# Fitting a minibinder to an archaeal PUA domain-containing protein

The site on this archaeal PUA domain-containing protein posed a problem of mixed chemistry. Its strands and loops placed flexible arginines and lysines beside exposed hydrophobic side chains and a small acidic patch. A binder had to cover the nonpolar surface while offering partners to the polar groups that it shielded from water.

The starting design was a 71-residue minibinder, and each variant was compared with its parent, the best design up to that point. All structures and effects on binding described here were computed, not measured.

Target sequence: MRKAAAQSGELRRLSIMVDYLFGRGVSRALPKEGVRLAYSRRSGRVKLAFHGEDLIATVKPNGAFALTMYGARVLSKSPRFRDNFVEVEPDAEEFVRGGKSVFSKFVRSAGKNVYPRSEVVVVGRGRKVLGVGISVMNGKHMALFKSGVAVKVRAGLER

Starting binder sequence: MKYFKSKAEFKLEKKDGPKVLVIIAKNKNGRVYLLQLEDFDEDDDFEIIEDLEETYGSDNVKAYLKDEEEQ

This is the structural model for those sequences.
């Protein structure tokens, strides 16, 4: 059926983008049905990724994702996605849930895919997803230098 | 509550300096998305607003510009 074939093609396209951005095999966490992409009418680039009623991500002109909290939870089902995590100390969790940026002194650990302007998921105890945003610095610098803003949080669990 | 602005109004606000497009969208299940799009491009990003309105209903999408926050 053409509708099912179109959804399969969109899932494949989203999978390629996810694996490129976040790590090989991360896309296995994507749902098998209900994936839909919205495209720029001018350029044809992917702008939005949906799963049914849920928004997974907006897509920037350079191809990077800005994940929603829902999208972050979907991808977090893959252990390979943890390479994009920034784990914070417990006393910072409240601020991240409220959408506040993360100072590097509160970073407990950072995944190996964390680099300047990369999309990251901020997690707390038990790898609970607290927020999403962009990294300001390399993850290895967060653990070593402990100064300045490490992640500019775009959205938190409580906002 | 919807904070709708025309494309021309967004264009005018953009002339006052760099802006972040903030979109608050609510799906049919009540899930709320807070989107912040830096480097607002009214041609492409207005399409995003339109796509979200088509998907979720215009009463469930709010959009406004804010100044890029001081660091």
């Amino acid at each position: 059926m053409r509708k099912a074939a179109a959804q399969s093609g969109e899932l494949r396209r989203l999978s390629i983008m996810v694996d490129y951005l976040f790590g090989r095999g991360v896309s296995r966490a994507l749902p098998k049905e209900g994936v839909r992409l919205a495209y720029s009418r001018r350029s044809g680039r992917v702008k939005l990724a949906f799963h049914g009623e849920d928004l997974i991500a907006t897509v920037k002109p350079n191809g990077a994702f800005a994940l929603t909290m829902y999208g972050a939870r979907v991808l977090s089902k893959s252990p390979r996605f943890r390479d994009n995590f920034v784990e914070v100390e417990p006393d910072a969790e409240e601020f991240v849930r409220g959408g506040k940026s993360v100072f590097s002194k509160f970073v407990r650990s950072a995944g190996k895919n964390v680099y300047p302007r990369s999309e990251v998921v901020v997690v707390g105890r038990g790898r609970k997803v607290l927020g999403v945003g962009i990294s300001v610095m390399n993850g290895k610098h967060m653990a070593l230098f402990k100064s300045g803003v490490a992640v500019k949080v775009r959205a938190g669990l409580e906002r | 509550m919807k904070y709708f602005k025309s494309k021309a109004e967004f264009k005018l606000e953009k002339k006052d300096g760099p802006k972040v497009l903030v979109i608050i969208a609510k799906n049919k299940n009540g899930r709320v998305y807070l989107l912040q799009l830096e480097d607002f491009d009214e041609d492409d990003d207005f399409e995003i607003i339109e796509d979200l309105e088509e998907t979720y209903g215009s009463d469930n999408v709010k959009a406004y510009l804010k100044d890029e926050e001081e660091q």

## The second helix, the second strand and nearby loops

Asp41Leu + Gln71Met was expected to leave affinity about the same. Binder position 41 traded a glancing contact with target Arg42 for an equally faint one with target Pro61, and position 71 lost its marginal contact with target Lys152. Neither loop position was much engaged, and the parent was kept.

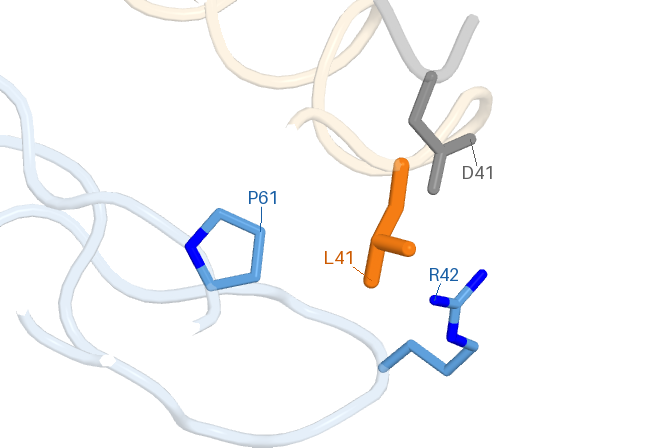
Asp41Leu is shown near target Arg42 and Pro61, with the old side chain in gray, the new one in orange and target residues in blue. Here and below, any dashes link polar atoms that lie close in one sampled model; only those that persist from model to model count as bonds in the text.

Asp43Trp made no appreciable difference to predicted affinity and was set aside. On the binder's second helix, the tryptophan lay against target Arg42 where the aspartate had formed a salt bridge, and binder Asp44 also lost its bridge to that arginine. New packing may have roughly offset the lost charge pairing.

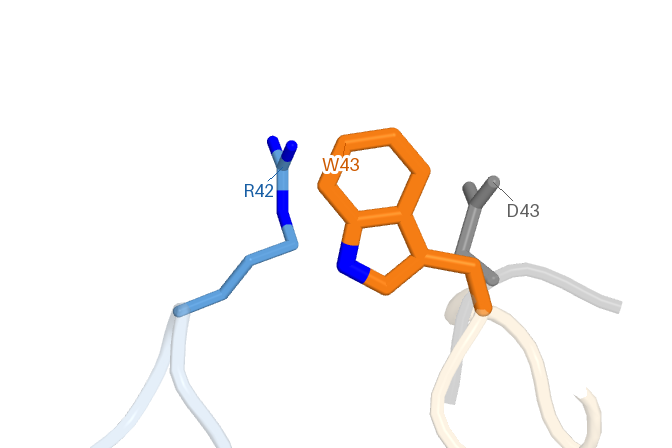
Asp43Trp is shown with target Arg42.

Val32Tyr + Gln36Asp was expected to reduce affinity and was dropped. On the binder's second strand, position 32 had no lasting target contact in either form. Asp36 still touched target Arg154 but lacked the glutamine's hydrogen bond to its backbone. The shorter side chain may have been responsible, although an effect of the tyrosine on the binder's fold could not be excluded.

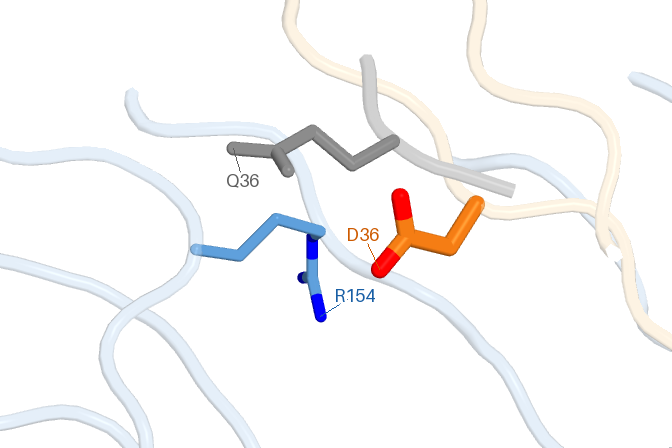
Gln36Asp is shown beside target Arg154.

With Glu47Lys, predicted affinity fell sharply. The parent's glutamate, on the second helix, had formed salt bridges with target Arg41 and Lys47. The variant could not be placed reliably on the target, plausibly because a positive charge now faced those basic residues, and the glutamate stayed.

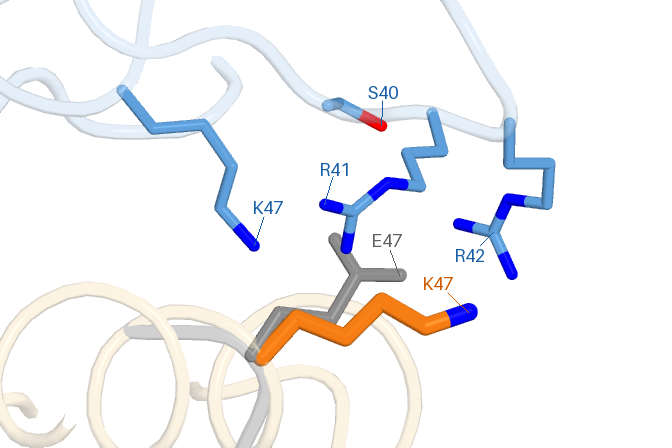
Glu47Lys is shown with target Ser40, Arg41, Arg42 and Lys47.

Glu38Ser was predicted to be neutral for affinity and was not adopted. In this parent the second-strand glutamate only grazed target Lys152, so a serine with no stable contact apparently gave up little.

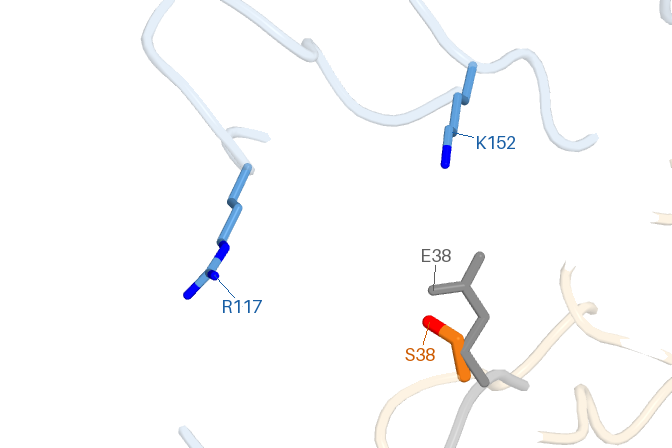
Glu38Ser is shown near target Arg117 and Lys152.

Asp44Tyr was expected to enhance affinity, and this variant became the parent. The aspartate on the second helix had paired with target Arg42 and Arg45. The tyrosine instead rested against target Lys47, Lys60 and Pro61 and hydrogen-bonded to the backbone of target Val59, while binder Glu47 gained a hydrogen bond to target Ser40. Lysine stems and proline offer nonpolar surface to an aromatic ring, and covering it was probably worth more than the earlier salt bridges.

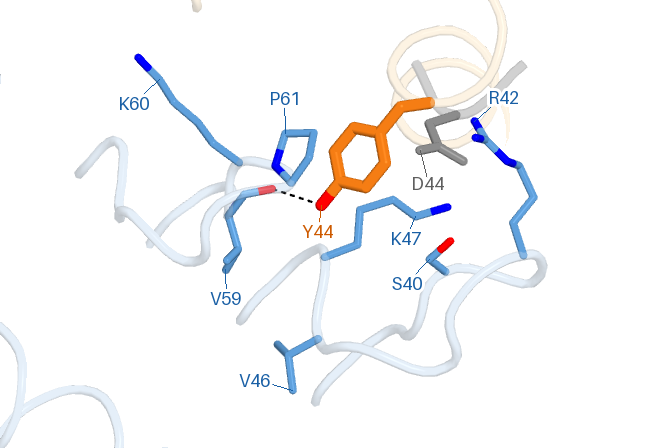
Asp44Tyr is shown among target Arg42, Lys47, Val59, Lys60 and Pro61.

Leu37His raised predicted affinity further and was carried forward. The second-strand leucine had only brushed target Thr58, whereas histidine hydrogen-bonded to it and lay against target Lys60 and Pro61. Its neighbours adjusted: binder Leu35 shifted from target Leu55 to Ala66, binder Glu38 paired with target Lys60 instead of Lys152, and binder Gln36 lost its bond to the target backbone. A compact ring with polar nitrogens seemed to suit this partly polar spot.

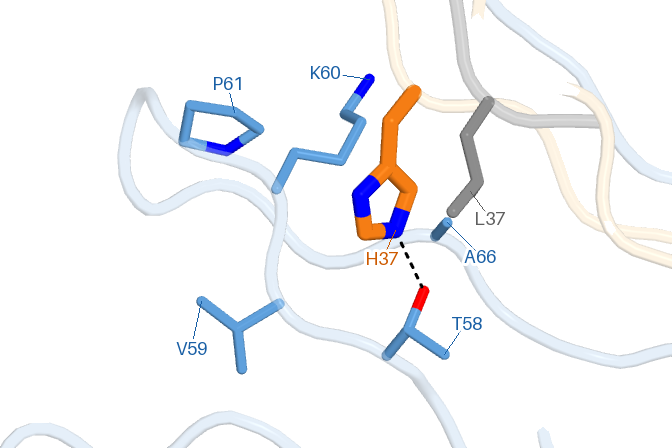
Leu37His is shown with target Thr58, Val59, Lys60, Pro61 and Ala66.

## The outer loops and the edges of the interface

Glu68Lys was expected to reduce affinity greatly and was rejected. Near the binder's C-terminus, the loop glutamate had formed a salt bridge with target Arg117. No dependable complex emerged for the variant, consistent with attraction having turned into repulsion.

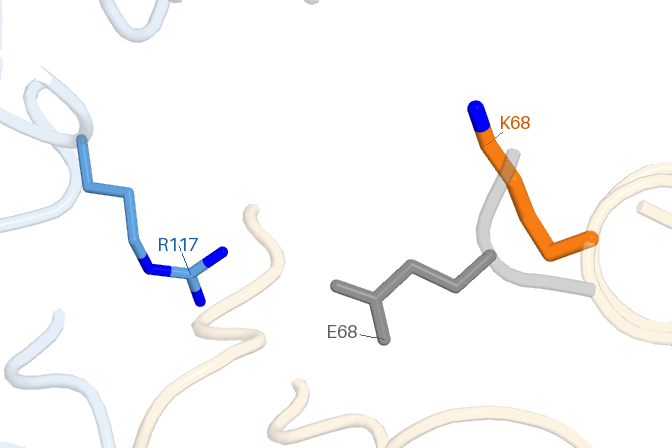
Glu68Lys is laid onto the parent's pose beside target Arg117.

For Gln36Glu + Thr55Val, the prediction was a large loss of affinity, so the parent stood. Binder Gln36 had contacted target Arg154, and Thr55, on the binder's second helix, had contacted target Phe50. The variant's placement was too uncertain to interpret, and this pair alone could not show which substitution was responsible.

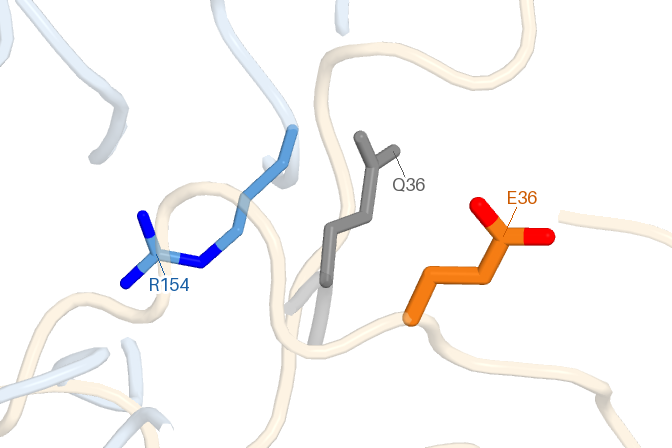
Gln36Glu is overlaid on the parent's pose next to target Arg154.

Ser58Glu left expected affinity essentially unchanged and was not kept. Neither side chain at this binder loop position held a contact with the target, so the added charge had no evident partner.

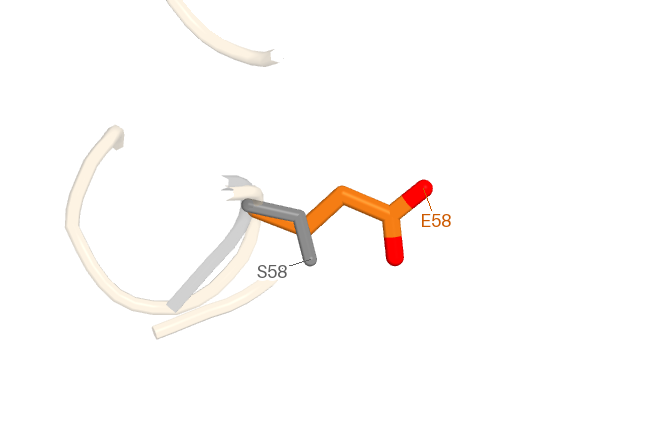
Ser58Glu is shown with no target residue close enough to draw.

Asn29Ala + Asp39Leu was expected to reduce affinity substantially and was discarded. Binder position 29 stayed at the fringe of target Glu53, while position 39 lost its salt bridge to target Arg117. Binder Phe40 came to lie on target Lys60 and Pro61, and binder His37 lost contact with that lysine. The missing charge pair or this rearrangement could explain the result, but neither loop substitution was tested alone.

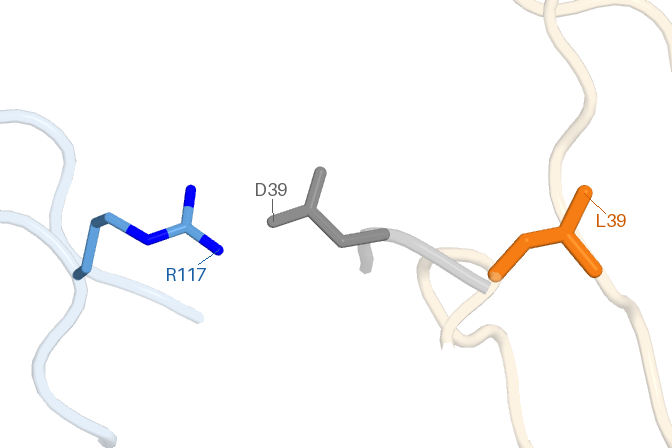
Asp39Leu is shown near target Arg117.

Leu34Arg had little effect on predicted affinity, and leucine was retained. The arginine preserved this second-strand position's contact with target Ala155 and added a hydrogen bond to the backbone of target Arg159. The cost of ordering a long cation near basic residues may have cancelled any benefit.

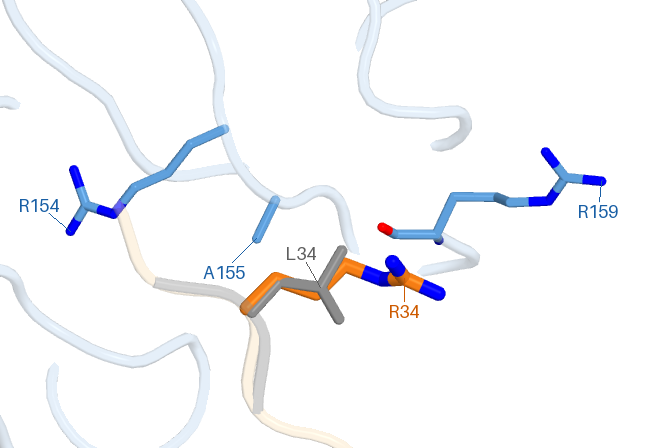
Leu34Arg is shown with target Arg154, Ala155 and Arg159.

Tyr56Lys brought a steep drop in expected affinity and was abandoned. At the end of the binder's second helix, the tyrosine had leaned on target Phe50 and hydrogen-bonded to the target backbone at Glu53 and Leu55. The variant had no trustworthy binding geometry, probably because lysine could replace neither the ring nor its firmly positioned hydroxyl.

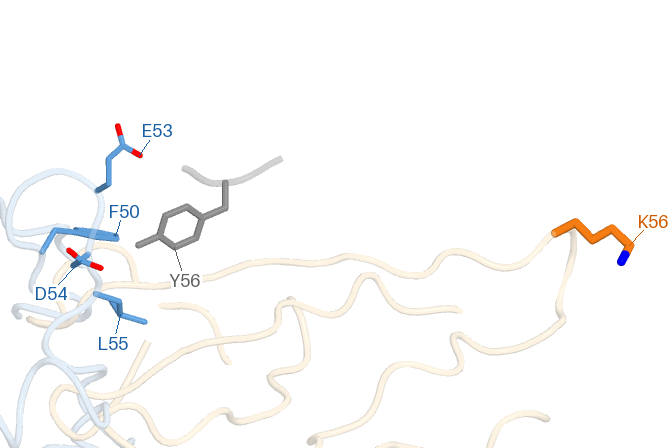
Tyr56Lys is laid onto the parent's pose with target Phe50, Glu53, Asp54 and Leu55.

Lys28Ser + Gln36Glu was expected to enhance affinity, and both substitutions passed into the parent. In a binder loop, Ser28 hydrogen-bonded to target Glu53 in place of the lysine's salt bridge. Binder Glu36 lay against target Arg154 much as glutamine had, with a complementary charge but no modelled salt bridge. These contacts did not clearly explain the gain, and neither substitution could be credited alone. They did show that Glu36 could be accommodated, which cast suspicion on Thr55Val in the earlier pair.

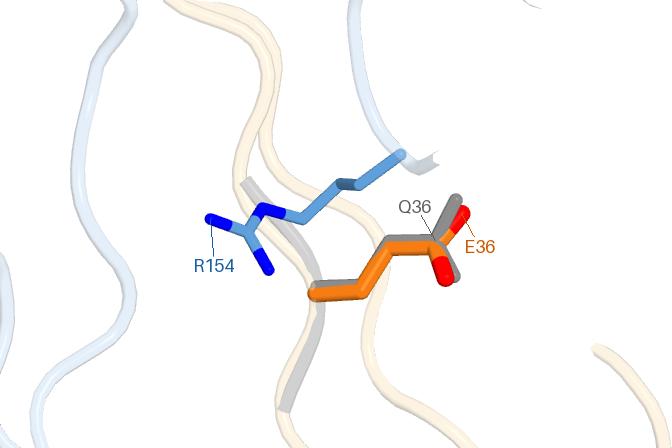
Gln36Glu is shown beside target Arg154.

## The second strand and the adjoining helix face

His37Phe + Tyr44Asp was expected to reduce affinity severely and was not taken forward. Binder Phe37 touched target Thr58 without a hydrogen bond and no longer reached target Lys60 or Pro61. Binder Asp44 found polar partners in target Ser40, Arg45 and Lys47 but gave up the tyrosine's packing. Both positions had thus withdrawn from the same patch.

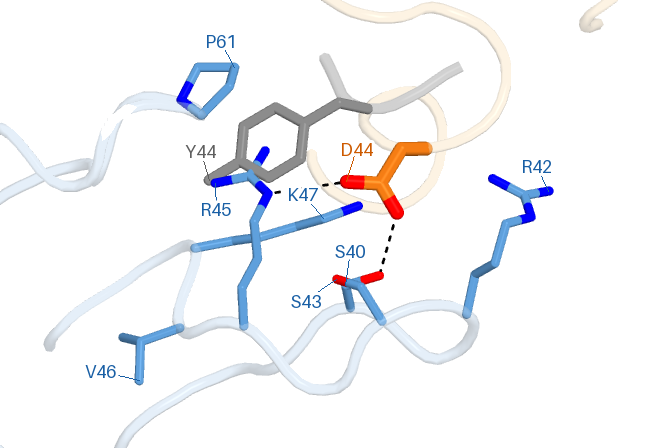
Tyr44Asp is shown with target Ser40, Arg42, Arg45, Lys47 and Pro61.

His37Phe alone also caused a large fall in predicted affinity, so histidine remained. Again the ring merely touched target Thr58, and binder Glu38 switched from target Lys60 back to Lys152. Since leucine and phenylalanine both fared worse than histidine, hydrogen bonding and fit appeared to matter more here than hydrophobicity or aromaticity.

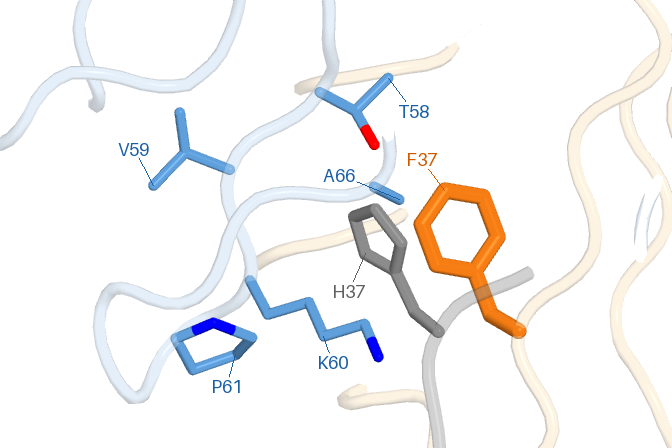
His37Phe is shown with target Thr58, Val59, Lys60, Pro61 and Ala66.

Leu34Arg, repeated in the newer parent, was expected to reduce affinity and was dropped. This time the arginine hydrogen-bonded to the backbone of target Arg154 and lost the contact with target Ala155, while binder Ile48 came away from target Leu48. The lost packing may explain why a previously neutral substitution now carried a cost.

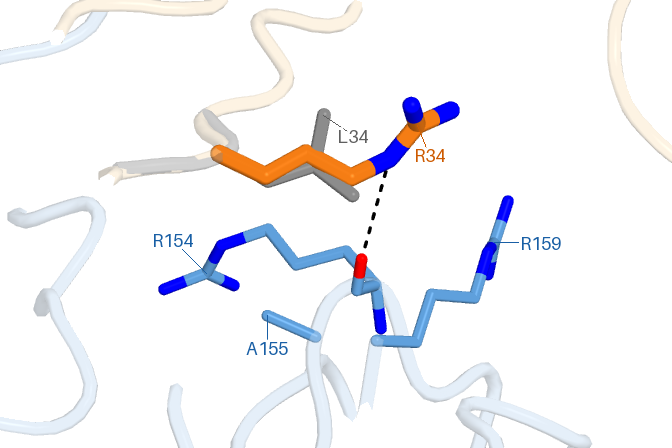
Leu34Arg is shown near target Arg154, Ala155 and Arg159.

Leu12Lys + Tyr44Asp lowered expected affinity, leaving the parent in place. Position 12, on the binder's first helix, had no persistent target contact before or after. Binder Asp44 formed salt bridges with target Arg42 and Lys47 but left target Val59, Lys60 and Pro61, and binder Glu47 lost its own bridge to target Lys47. This agreed with the earlier preference for tyrosine, though binder Lys12 may also have contributed.

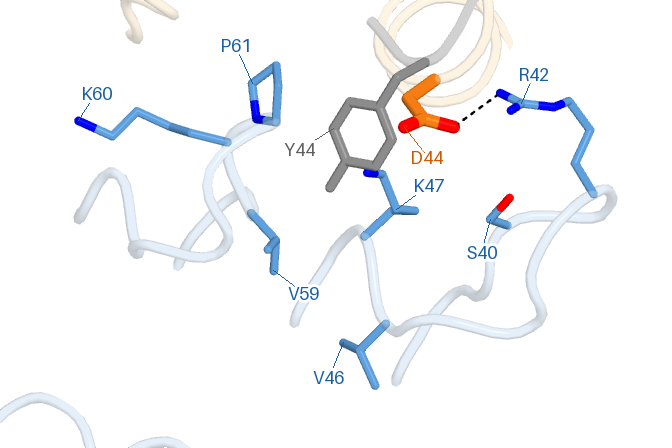
Tyr44Asp is shown among target Arg42, Lys47, Val59, Lys60 and Pro61.

Tyr33Val was expected to reduce affinity by a wide margin and was rejected. The second-strand tyrosine had spanned target Asp54, Leu55 and Thr68, hydrogen-bonding to the aspartate and to the leucine's backbone. Valine reached only the threonine, and its small size and lack of a hydroxyl probably accounted for the loss.

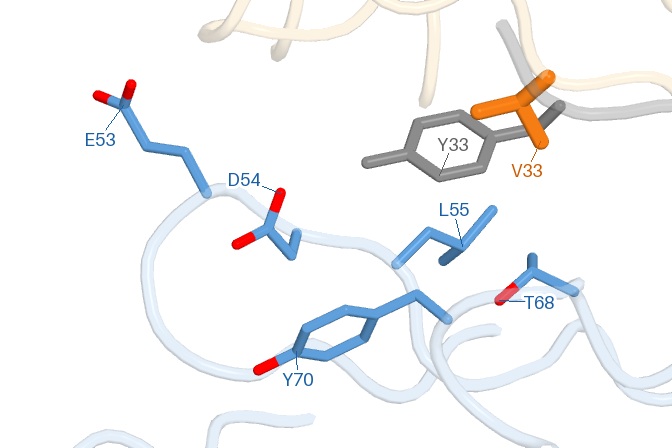
Tyr33Val is shown with target Glu53, Asp54, Leu55, Thr68 and Tyr70.

## The interface as a whole

The best design carried Lys28Ser + Gln36Glu + Leu37His + Asp44Tyr. Its interface was modelled with confidence, and it was expected to bind far better than the starting design.

Final binder sequence: MKYFKSKAEFKLEKKDGPKVLVIIAKNSNGRVYLLEHEDFDEDYDFEIIEDLEETYGSDNVKAYLKDEEEQ

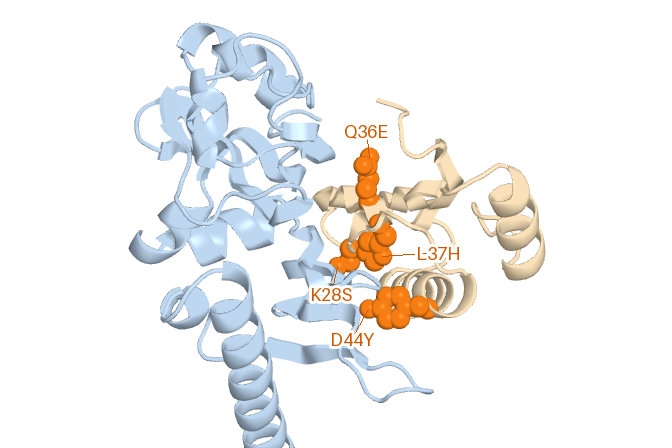
The final complex is shown with the target in pale blue, the binder in pale orange and the side chains that differ from the start as orange spheres.

The predictions favored binder side chains that combined a ring with a hydrogen-bonding group. His37 and Tyr44 covered target Lys60 and Pro61 while bonding to target Thr58 and the Val59 backbone, respectively. Binder Tyr33 and Tyr56 did similar work around target Phe50, Asp54 and Leu55. Binder Leu35, Ile48 and Leu52 supplied nonpolar packing, though they were never varied. Ser28 and Glu36 were favored as a pair, and Leu34 and Thr55 appeared safest left in the binder.

The predictions also favored an acid at binder position 47, facing target Arg42 and Lys47, and at position 68 and possibly 39, although the salt bridges from those loops were absent from the final interface. They disfavored lysine at binder positions 47, 56 and 68, purely hydrophobic side chains at 33 and 37, and aspartate at 44, where packing with a backbone hydrogen bond seemed to serve better than charge pairing.